# Side-chain chemistry of a minibinder against a pyrophosphokinase

The target is 2-amino-4-hydroxy-6-hydroxymethyldihydropteridine pyrophosphokinase from Spirochaetales, or possibly one domain of it. The binder is a 72-residue miniprotein. All structures and binding outcomes here are predictions from modeled complexes, not measurements.

Target sequence: MPVVVLGLGSNKSLCIKNKVLSSDNILNKACSELKKHIKELRCSSIYITKPLYMEEQSDFFNMVVLGDYSGSPRELLNLIHIIEAKYGRDRSLETFKGPRTLDIDIELFGDITVNDNSLSNPLFIPHPLMSERQFVLIPLLEILNNSAESIIDKQKYAQMLSKLQDQGVRLWKSSRKH

Starting binder: MARRRNAPVIVYRQRRRGDRWVVTAYPPRAGEPPRRRIIEGPRENVEAYFSVFAREARRRGADAEFIFEDDQ

This is the structural model for those sequences.
């Protein structure tokens, strides 16, 4: 059963039933939804990144999850789209410029490579930008470093991370209500 | 008319080199170097990457533009 790695991101709150669901809560709920379908799912801490060129844009919150999945890459992508839609994402109405309540990317799917350039629904695995993204590599390495044993070669991803200049990714700490 | 300030733009130029495409991302800020990627195969492979690049630009607070250049 292949190990899958997903990147989760959010930079927009969602209003449901007169309540505002913050980006960190959206990520935690998406993790809970994914646990229903991905076995032994482990979720990283949440990390925050400021936009480089337009600071007025909301900060991005990111999390990585890792677990065992028995479906196909296309089945996983369909599941992702269902979960994204549940949290207010409508791909038919989105522009490339707007904030997103929830984005989920497939980073890794076992050891396979997918380069499916279908016009309507392309799929690339590993994610083509994974090696350039500290907001993926840092949370992934958190999970791998906290594991007694992993199929994923943590040294490979640590080496990728070591080649990158600082991108401003920081551990996010939520306020606890007392 | 209430307009947003013009967003910074990352320009992605696609130039064919044989059976490969050189995709160069030009950042909007002076002094930042362009970044190159090689994408092999037909034009459709490059076009499939446009959503990936546009999401990356958005994450950095920029718009994305995509320009196909003549082959050299």
């Amino acid at each position: 059963m292949p190990v899958v790695v997903l990147g989760l991101g959010s930079n927009k709150s969602l209003c449901i039933k007169n309540k505002v669901l913050s980006s960190d809560n959206i990520l935690n709920k998406a993790c809970s939804e994914l646990k229903k379908h991905i076995k032994e799912l482990r979720c990283s801490s949440i990390y925050i990144t400021k936009p480089l060129y337009m600071e007025e844009q909301s900060d991005f919150f990111n999390m990585v999850v890792l677990g065992d999945y028995s479906g196909s890459p296309r089945e996983l992508l369909n599941l992702i789209h269902i979960i994204e839609a549940k949290y207010g994402r409508d791909r038919s109405l989105e522009t490339f410029k707007g904030p997103r309540t929830l984005d989920i990317d497939i980073e890794l799917f076992g050891d396979i490579t997918v380069n499916d350039n279908s016009l309507s629904n392309p799929l690339f695995i590993p994610h083509p930008l994974m090696s350039e993204r500290q907001f993926v590599l840092i949370p992934l390495l958190e999970i791998l470093n906290n594991s007694a044993e992993s199929i994923i070669d943590k040294q490979k991803y640590a080496q990728m991370l070591s080649k990158l200049q600082d991108q401003g990714v920081r551990l996010w700490k939520s306020s606890r209500k007392h | 008319m209430a307009r947003r300030r013009n967003a910074p733009v990352i320009v992605y130029r696609q130039r064919r080199r044989g059976d490969r495409w050189v995709v160069t991302a030009y950042p909007p800020r002076a002094g930042e170097p362009p970044r190159r990627r090689i994408i092999e195969g037909p034009r459709e492979n490059v076009e499939a990457y446009f959503s990936v690049f546009a999401r990356e630009a958005r994450r950095r607070g920029a718009d994305a533009e995509f320009i196909f250049e003549d082959d050299q």

The site is made largely of target loops and strands. It includes the aromatic Tyr53, a nonpolar patch at Phe124, Pro128 and Leu129, the acidic Asp103 and Asp105, and the oppositely charged neighbors Glu132 and Arg133. The binder meets it with loops, strand 3 and helix 2. Each step alters the working design, meaning the best so far, and is compared with it.

## R35H + E56K

What is the predicted binding outcome of R35H + E56K? A reduction. The binder's Arg35, on strand 3, forms a salt bridge with target Glu132, and its Glu56, on helix 2, forms one with target Arg133. Both pairings are put at risk, but the variant cannot be placed reliably, so its contacts are unknown.

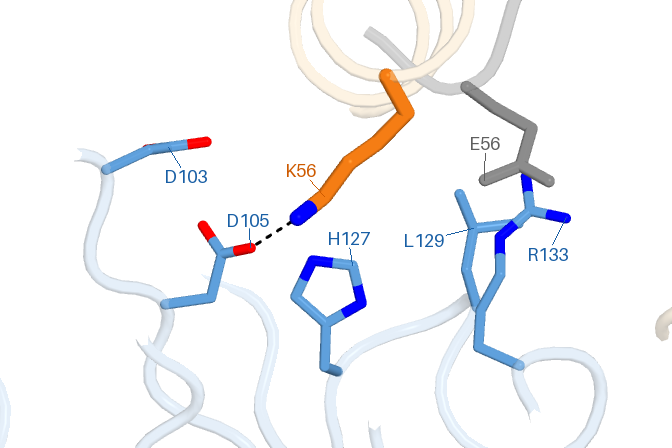
E56K near target Asp103, Asp105, Leu129 and Arg133, with the old side chain gray, the new one orange and target residues blue. These views use one predicted model apiece and draw its polar contacts as dashes; the description keeps to bonds found in a majority of the models.

## P28H

Is the P28H variant predicted to be a stronger or weaker binder? Weaker. The binder's loop residue Pro28 rests against target Tyr53. Histidine's placement is uncertain, but losing proline's compact, rigid ring may loosen the loop.

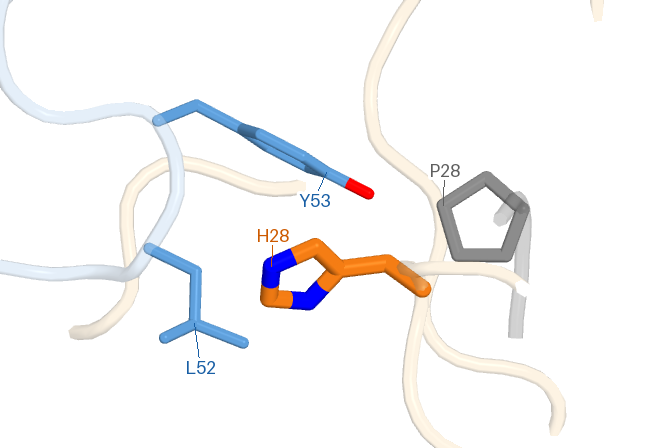
P28H beside target Leu52 and Tyr53.

## E56K

How does E56K alone affect the modeled bound state? It is destabilized. No dependable pose emerges, but lysine replaces the acidic partner of target Arg133 with a like charge, a plausible cause. This substitution is unfavorable even without R35H.

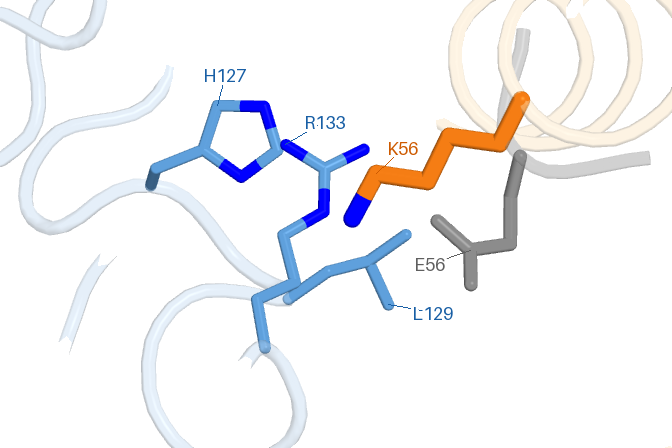
E56K laid onto the earlier design's pose, near target His127, Leu129 and Arg133.

## Y49N + R60E

After Y49N + R60E, how well is the binder expected to bind? Probably less well. On helix 2, Tyr49 covers target Phe124 and Pro128, while Arg60 lies against target Tyr53 and hydrogen-bonds, backbone to backbone, with target Leu52 and Tyr53. Asparagine offers less nonpolar surface and glutamate reverses a charge. The new pose is unresolved, and either could be responsible.

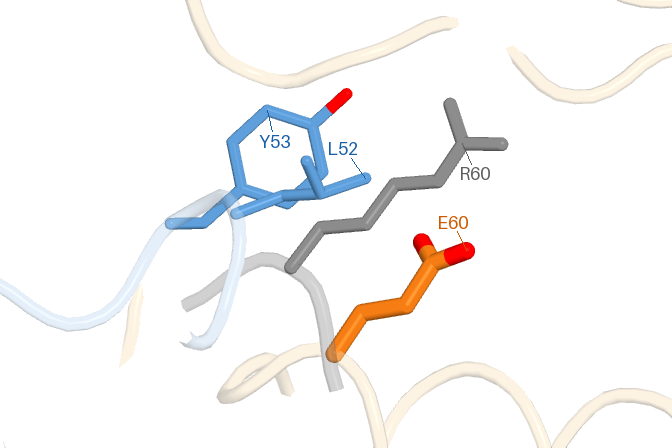
R60E beside target Leu52 and Tyr53.

## P27Y + R29W

Is the P27Y + R29W variant expected to keep, gain or lose binding? It is likely to lose binding. In the binder's loop, Pro27 only grazes target Tyr53, while Arg29 leans on that ring and hydrogen-bonds to the target's Leu52 backbone. Bulky aromatics may crowd this corner, though the model gives no trustworthy arrangement to check.

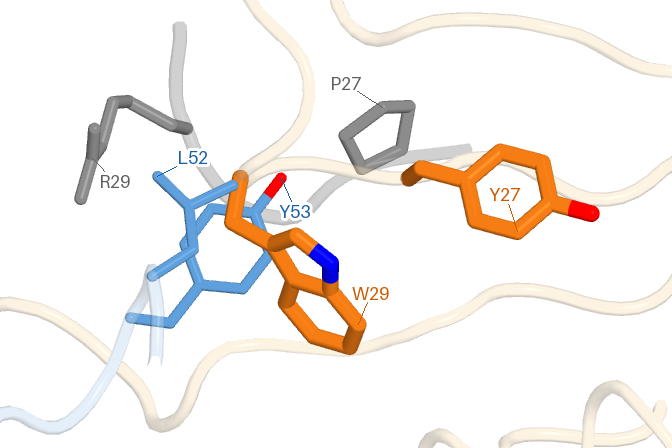
R29W and P27Y laid onto the earlier design's pose, beside target Leu52 and Tyr53.

## E56D

What is the computed binding outcome of E56D? An improvement. Like glutamate, aspartate touches target Leu129 and forms a salt bridge with target Arg133, so these contacts alone do not explain the gain. The shorter acid may hold the bridge with less flexibility to lose. E56D enters the working design.

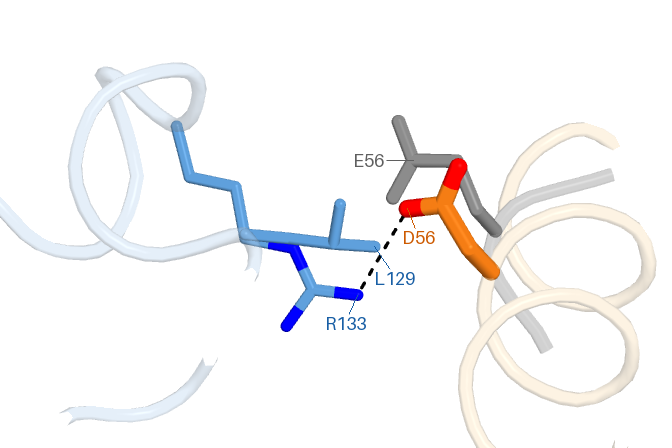
E56D with target Leu129 and Arg133.

## P28R + R55Y

Is the P28R + R55Y variant predicted to bind more strongly or more weakly? Far more weakly. In the working design, Arg55 on helix 2 now forms salt bridges with target Glu84, Asp103 and Asp105, although it also sits near target Arg100. Tyrosine cannot supply that charge, and the binder also gives up Pro28 against target Tyr53. Neither new side chain can be located with confidence.

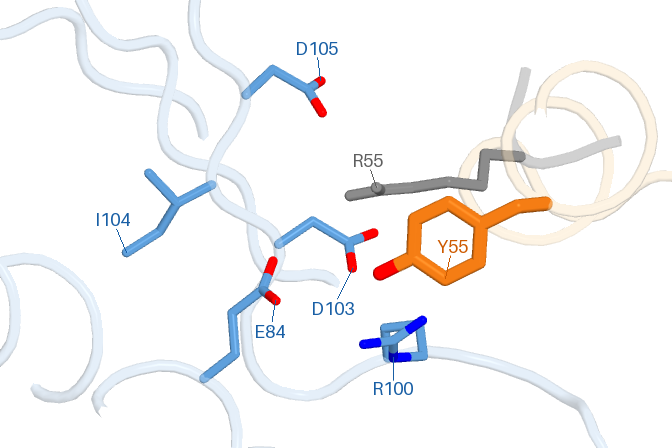
R55Y laid onto the earlier design's pose, near target Glu84, Arg100, Asp103 and Asp105.

## R4N + R55L

What does R4N + R55L do to the modeled bound state? It is greatly destabilized. Arg4, on helix 1, has no lasting contact with the target, so suspicion falls on leucine replacing the cation that faces the target's acids. That remains an inference, since the pose is uncertain and neither substitution is tested alone.

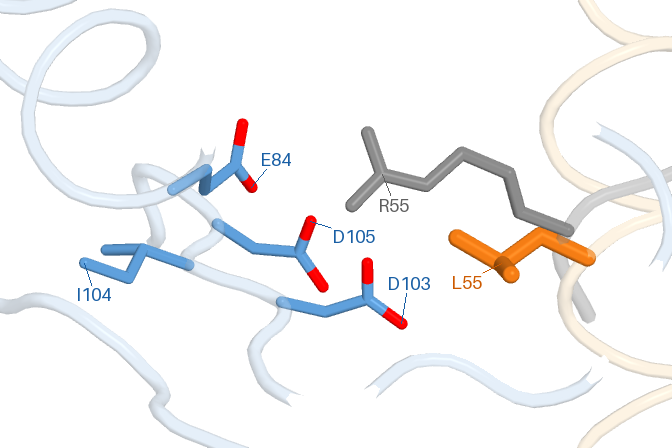
R55L near target Glu84, Asp103 and Asp105.

## R60F

After R60F, how well is the binder expected to bind? Probably less well. Phenylalanine keeps the backbone hydrogen bonds to target Leu52 and Tyr53 and rests against both residues, and the binder's Ala62 now touches target Tyr53 too. The contacts do not account for the decline, a reminder that extra packing need not help.

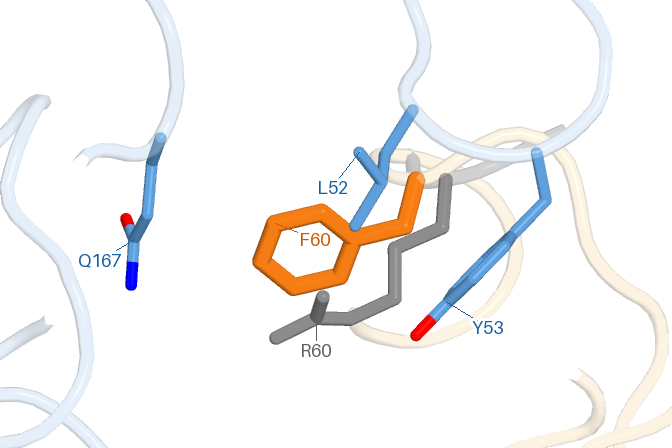
R60F with target Leu52, Tyr53 and Gln167.

## R37F + A48I

Is the R37F + A48I variant expected to keep, gain or lose binding? It is likely to lose binding. Phenylalanine cannot replace the salt bridge from Arg37, on strand 3, to target Glu132. On helix 2, Ala48 nestles against target Asn117 and Phe124, where isoleucine may be too bulky. With no reliable pose, the cause stays open.

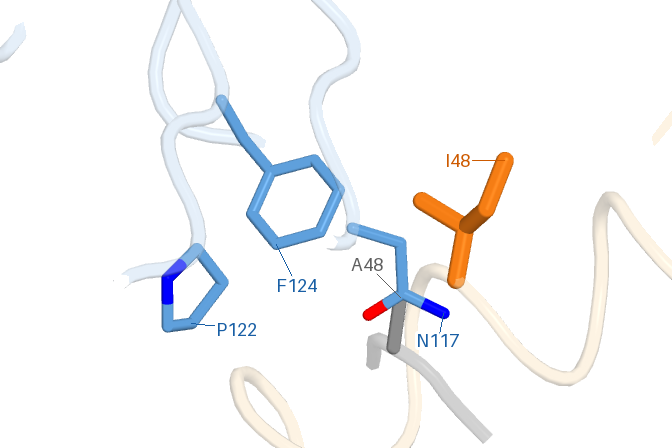
A48I near target Asn117, Pro122 and Phe124.

## R55K + R58Y

What is the predicted binding outcome of R55K + R58Y? An improvement. Lys55 keeps the salt bridges to target Asp103 and Asp105, losing the one to Glu84 but also the unfavorable closeness to Arg100. Further along helix 2, Arg58 gives up a hydrogen bond to the target's Lys97 backbone. Its replacement, Tyr58, settles against target Gln57, Phe60, Gly98 and Pro99, with a hydrogen bond to Asn11 and a backbone-mediated one to Gln57.

The ring appears to suit this recess, though the credit cannot be divided. Both substitutions are carried forward.

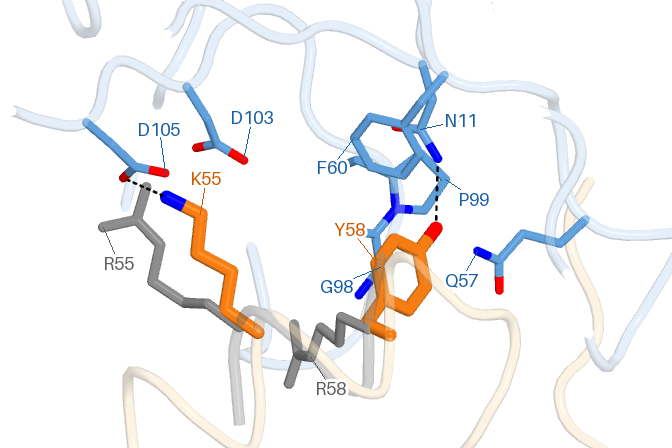
R58Y and R55K among target Asn11, Gln57, Phe60, Gly98, Pro99, Asp103 and Asp105.

## A48Q + S51T

Is the A48Q + S51T variant predicted to be a stronger or weaker binder? Weaker. Gln48 still touches target Asn117 but loses alanine's contact with target Phe124. One helical turn away, Thr51 meets target Phe96, whereas serine only brushed target Pro122. The binder's Asn45 also stops nestling against target Asn117, and gains at binder positions 58 and 59 evidently do not compensate. As with isoleucine, a larger residue at 48 may disturb a close fit.

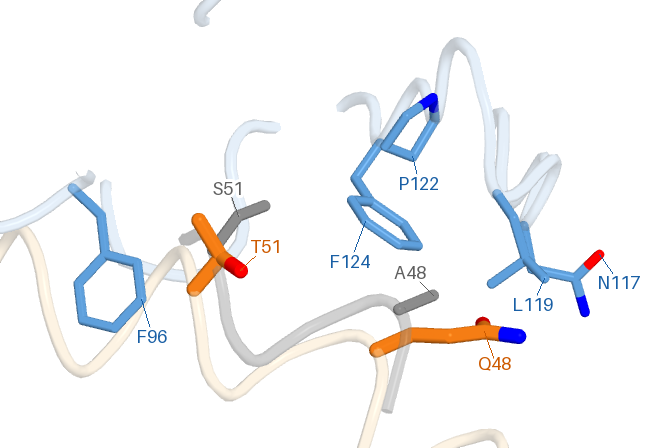
A48Q and S51T near target Phe96, Asn117, Pro122 and Phe124.

## A7V + E32M

How does A7V + E32M affect the modeled bound state? It is greatly destabilized. Both positions lie in binder loops. Ala7 scarcely reaches target Met54, whereas Glu32 both touches and hydrogen-bonds to target Tyr53. Methionine is a poor hydrogen-bond partner, making it the likelier culprit, but the variant's geometry is too uncertain to confirm this.

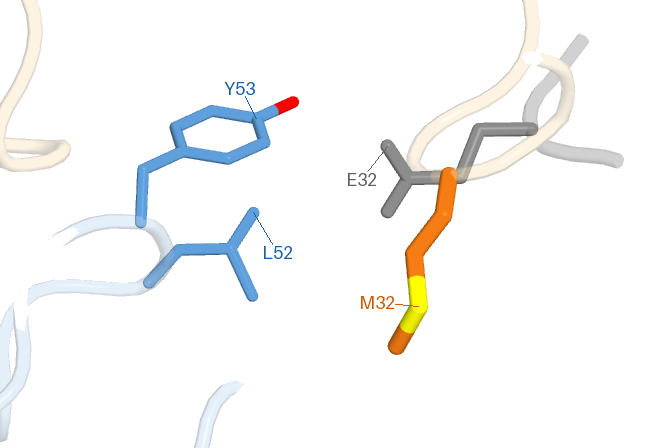
E32M beside target Leu52 and Tyr53.

## P28K + E47L

After P28K + E47L, how well is the binder expected to bind? Probably much less well, and no credible pose is found. Glu47, on helix 2, only skims target Leu119, while Pro28 sits against target Tyr53. Histidine, arginine and lysine at 28 all appear in poorer variants, suggesting that proline matters, although only histidine is tested alone.

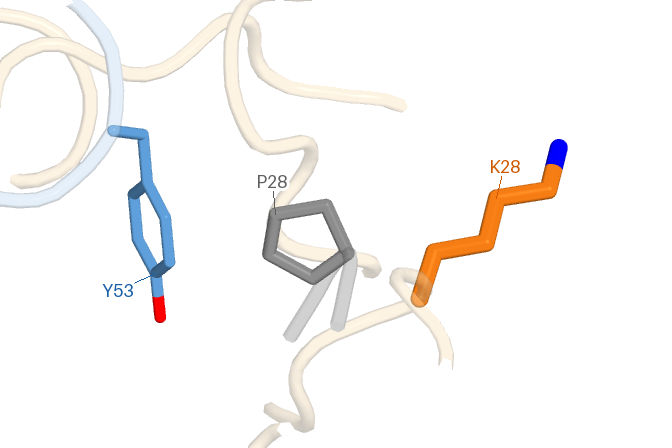
P28K laid onto the earlier design's pose, beside target Tyr53.

## N45T + V52I

Is the N45T + V52I variant expected to keep, gain or lose binding? It is likely to gain binding. On helix 2, Thr45 preserves the hydrogen bond to target Asn117 and adds contact with target Phe124. Ile52 retains valine's contacts with target Phe124 and Leu129 and also reaches Pro128. Together they seem to cover the nonpolar patch more fully, and both join the working design.

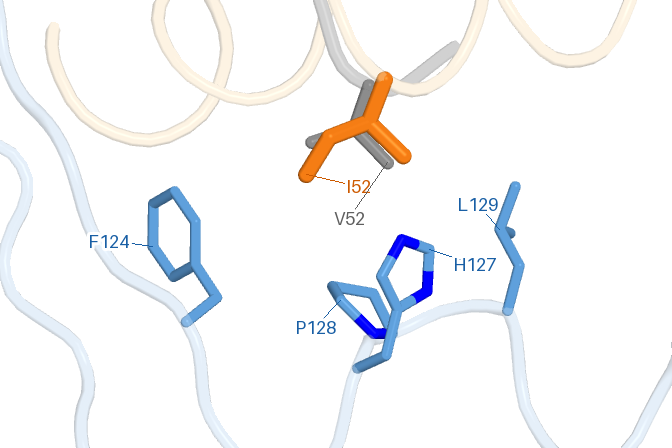
V52I against target Phe124, His127, Pro128 and Leu129.

## R37Y + I38T

What is the computed binding outcome of R37Y + I38T? An improvement. On strand 3, Tyr37 trades arginine's salt bridge with target Glu132 for a hydrogen bond, and lies against both Glu132 and Leu129. Position 38 has no persistent target contact before or after. Elsewhere in the binder, Arg60 gains a salt bridge to target Glu132, Asp56 comes near that same acid, and Phe53 loses touch with target Leu129.

Tyrosine's hydroxyl may supply what phenylalanine lacked, but each comes with another substitution. R37Y and I38T are both kept.

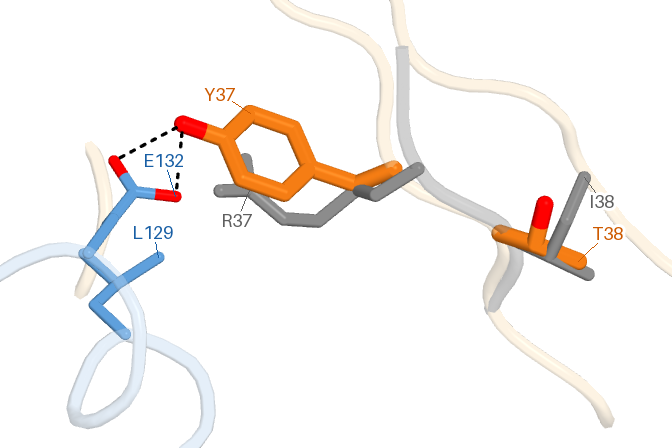
R37Y and I38T near target Leu129 and Glu132.

## T45Q + D56E

Is the T45Q + D56E variant predicted to bind more strongly or more weakly? More weakly. Gln45 hydrogen-bonds to target Asn117 but loses threonine's contact with target Phe124. Glu56 keeps the bridge to target Arg133 and avoids target Glu132, yet the binder's Arg60 loses its bridge to Glu132. A new contact between binder Arg4 and target Met54 is apparently not enough. The result fits the earlier preference for aspartate, though either substitution could contribute.

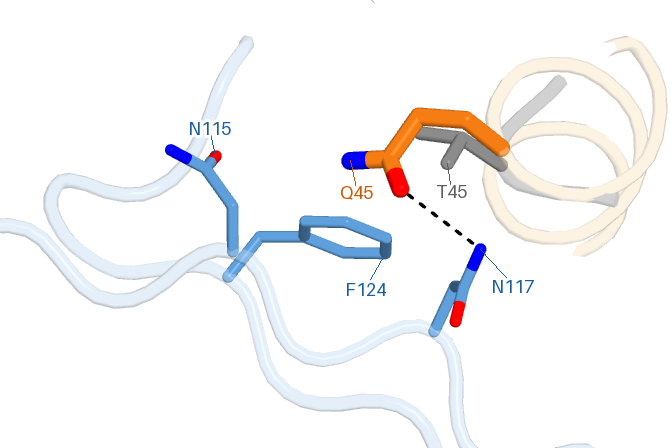
T45Q near target Asn115, Asn117 and Phe124.

## What this target wants from a binder

The best design carries R37Y, I38T, N45T, V52I, R55K, E56D and R58Y. It is predicted to bind far better than the starting design, and its interface is modeled with confidence.

Final binder: MARRRNAPVIVYRQRRRGDRWVVTAYPPRAGEPPRRYTIEGPRETVEAYFSIFAKDAYRRGADAEFIFEDDQ

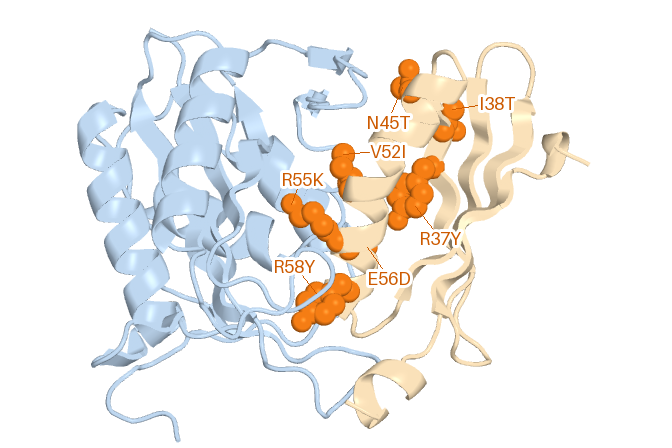
The final complex, with the target pale blue, the binder pale orange and side chains that differ from the start shown as orange spheres.

Helix 2 carries much of the interface. Around target Phe124, the predictions favor a compact hydrogen-bonding residue at binder position 45, alanine at 48, and the nonpolar surfaces of Tyr49 and Ile52. They favor a cation at 55 facing target Asp103 and Asp105, a short acid at 56 facing target Arg133, and tyrosine at 58 beside target Phe60 and Pro99, where the binder's untested Arg59 also rests against Phe60.

Beyond that helix, the predictions favor keeping the binder's Pro28, Arg29 and Glu32 around target Tyr53, which binder Arg60 also holds. Target Glu132 is best served by cations or hydrogen-bond donors, here Arg35, Tyr37 and Arg60.

The predictions argue against a positive charge at 56, an uncharged residue at 55, extra bulk at 48, phenylalanine at 60 and remodeling the loop around target Tyr53. The evidence is most direct at 28, 56 and 60, where substitutions are tested singly, and elsewhere it rests on pairs.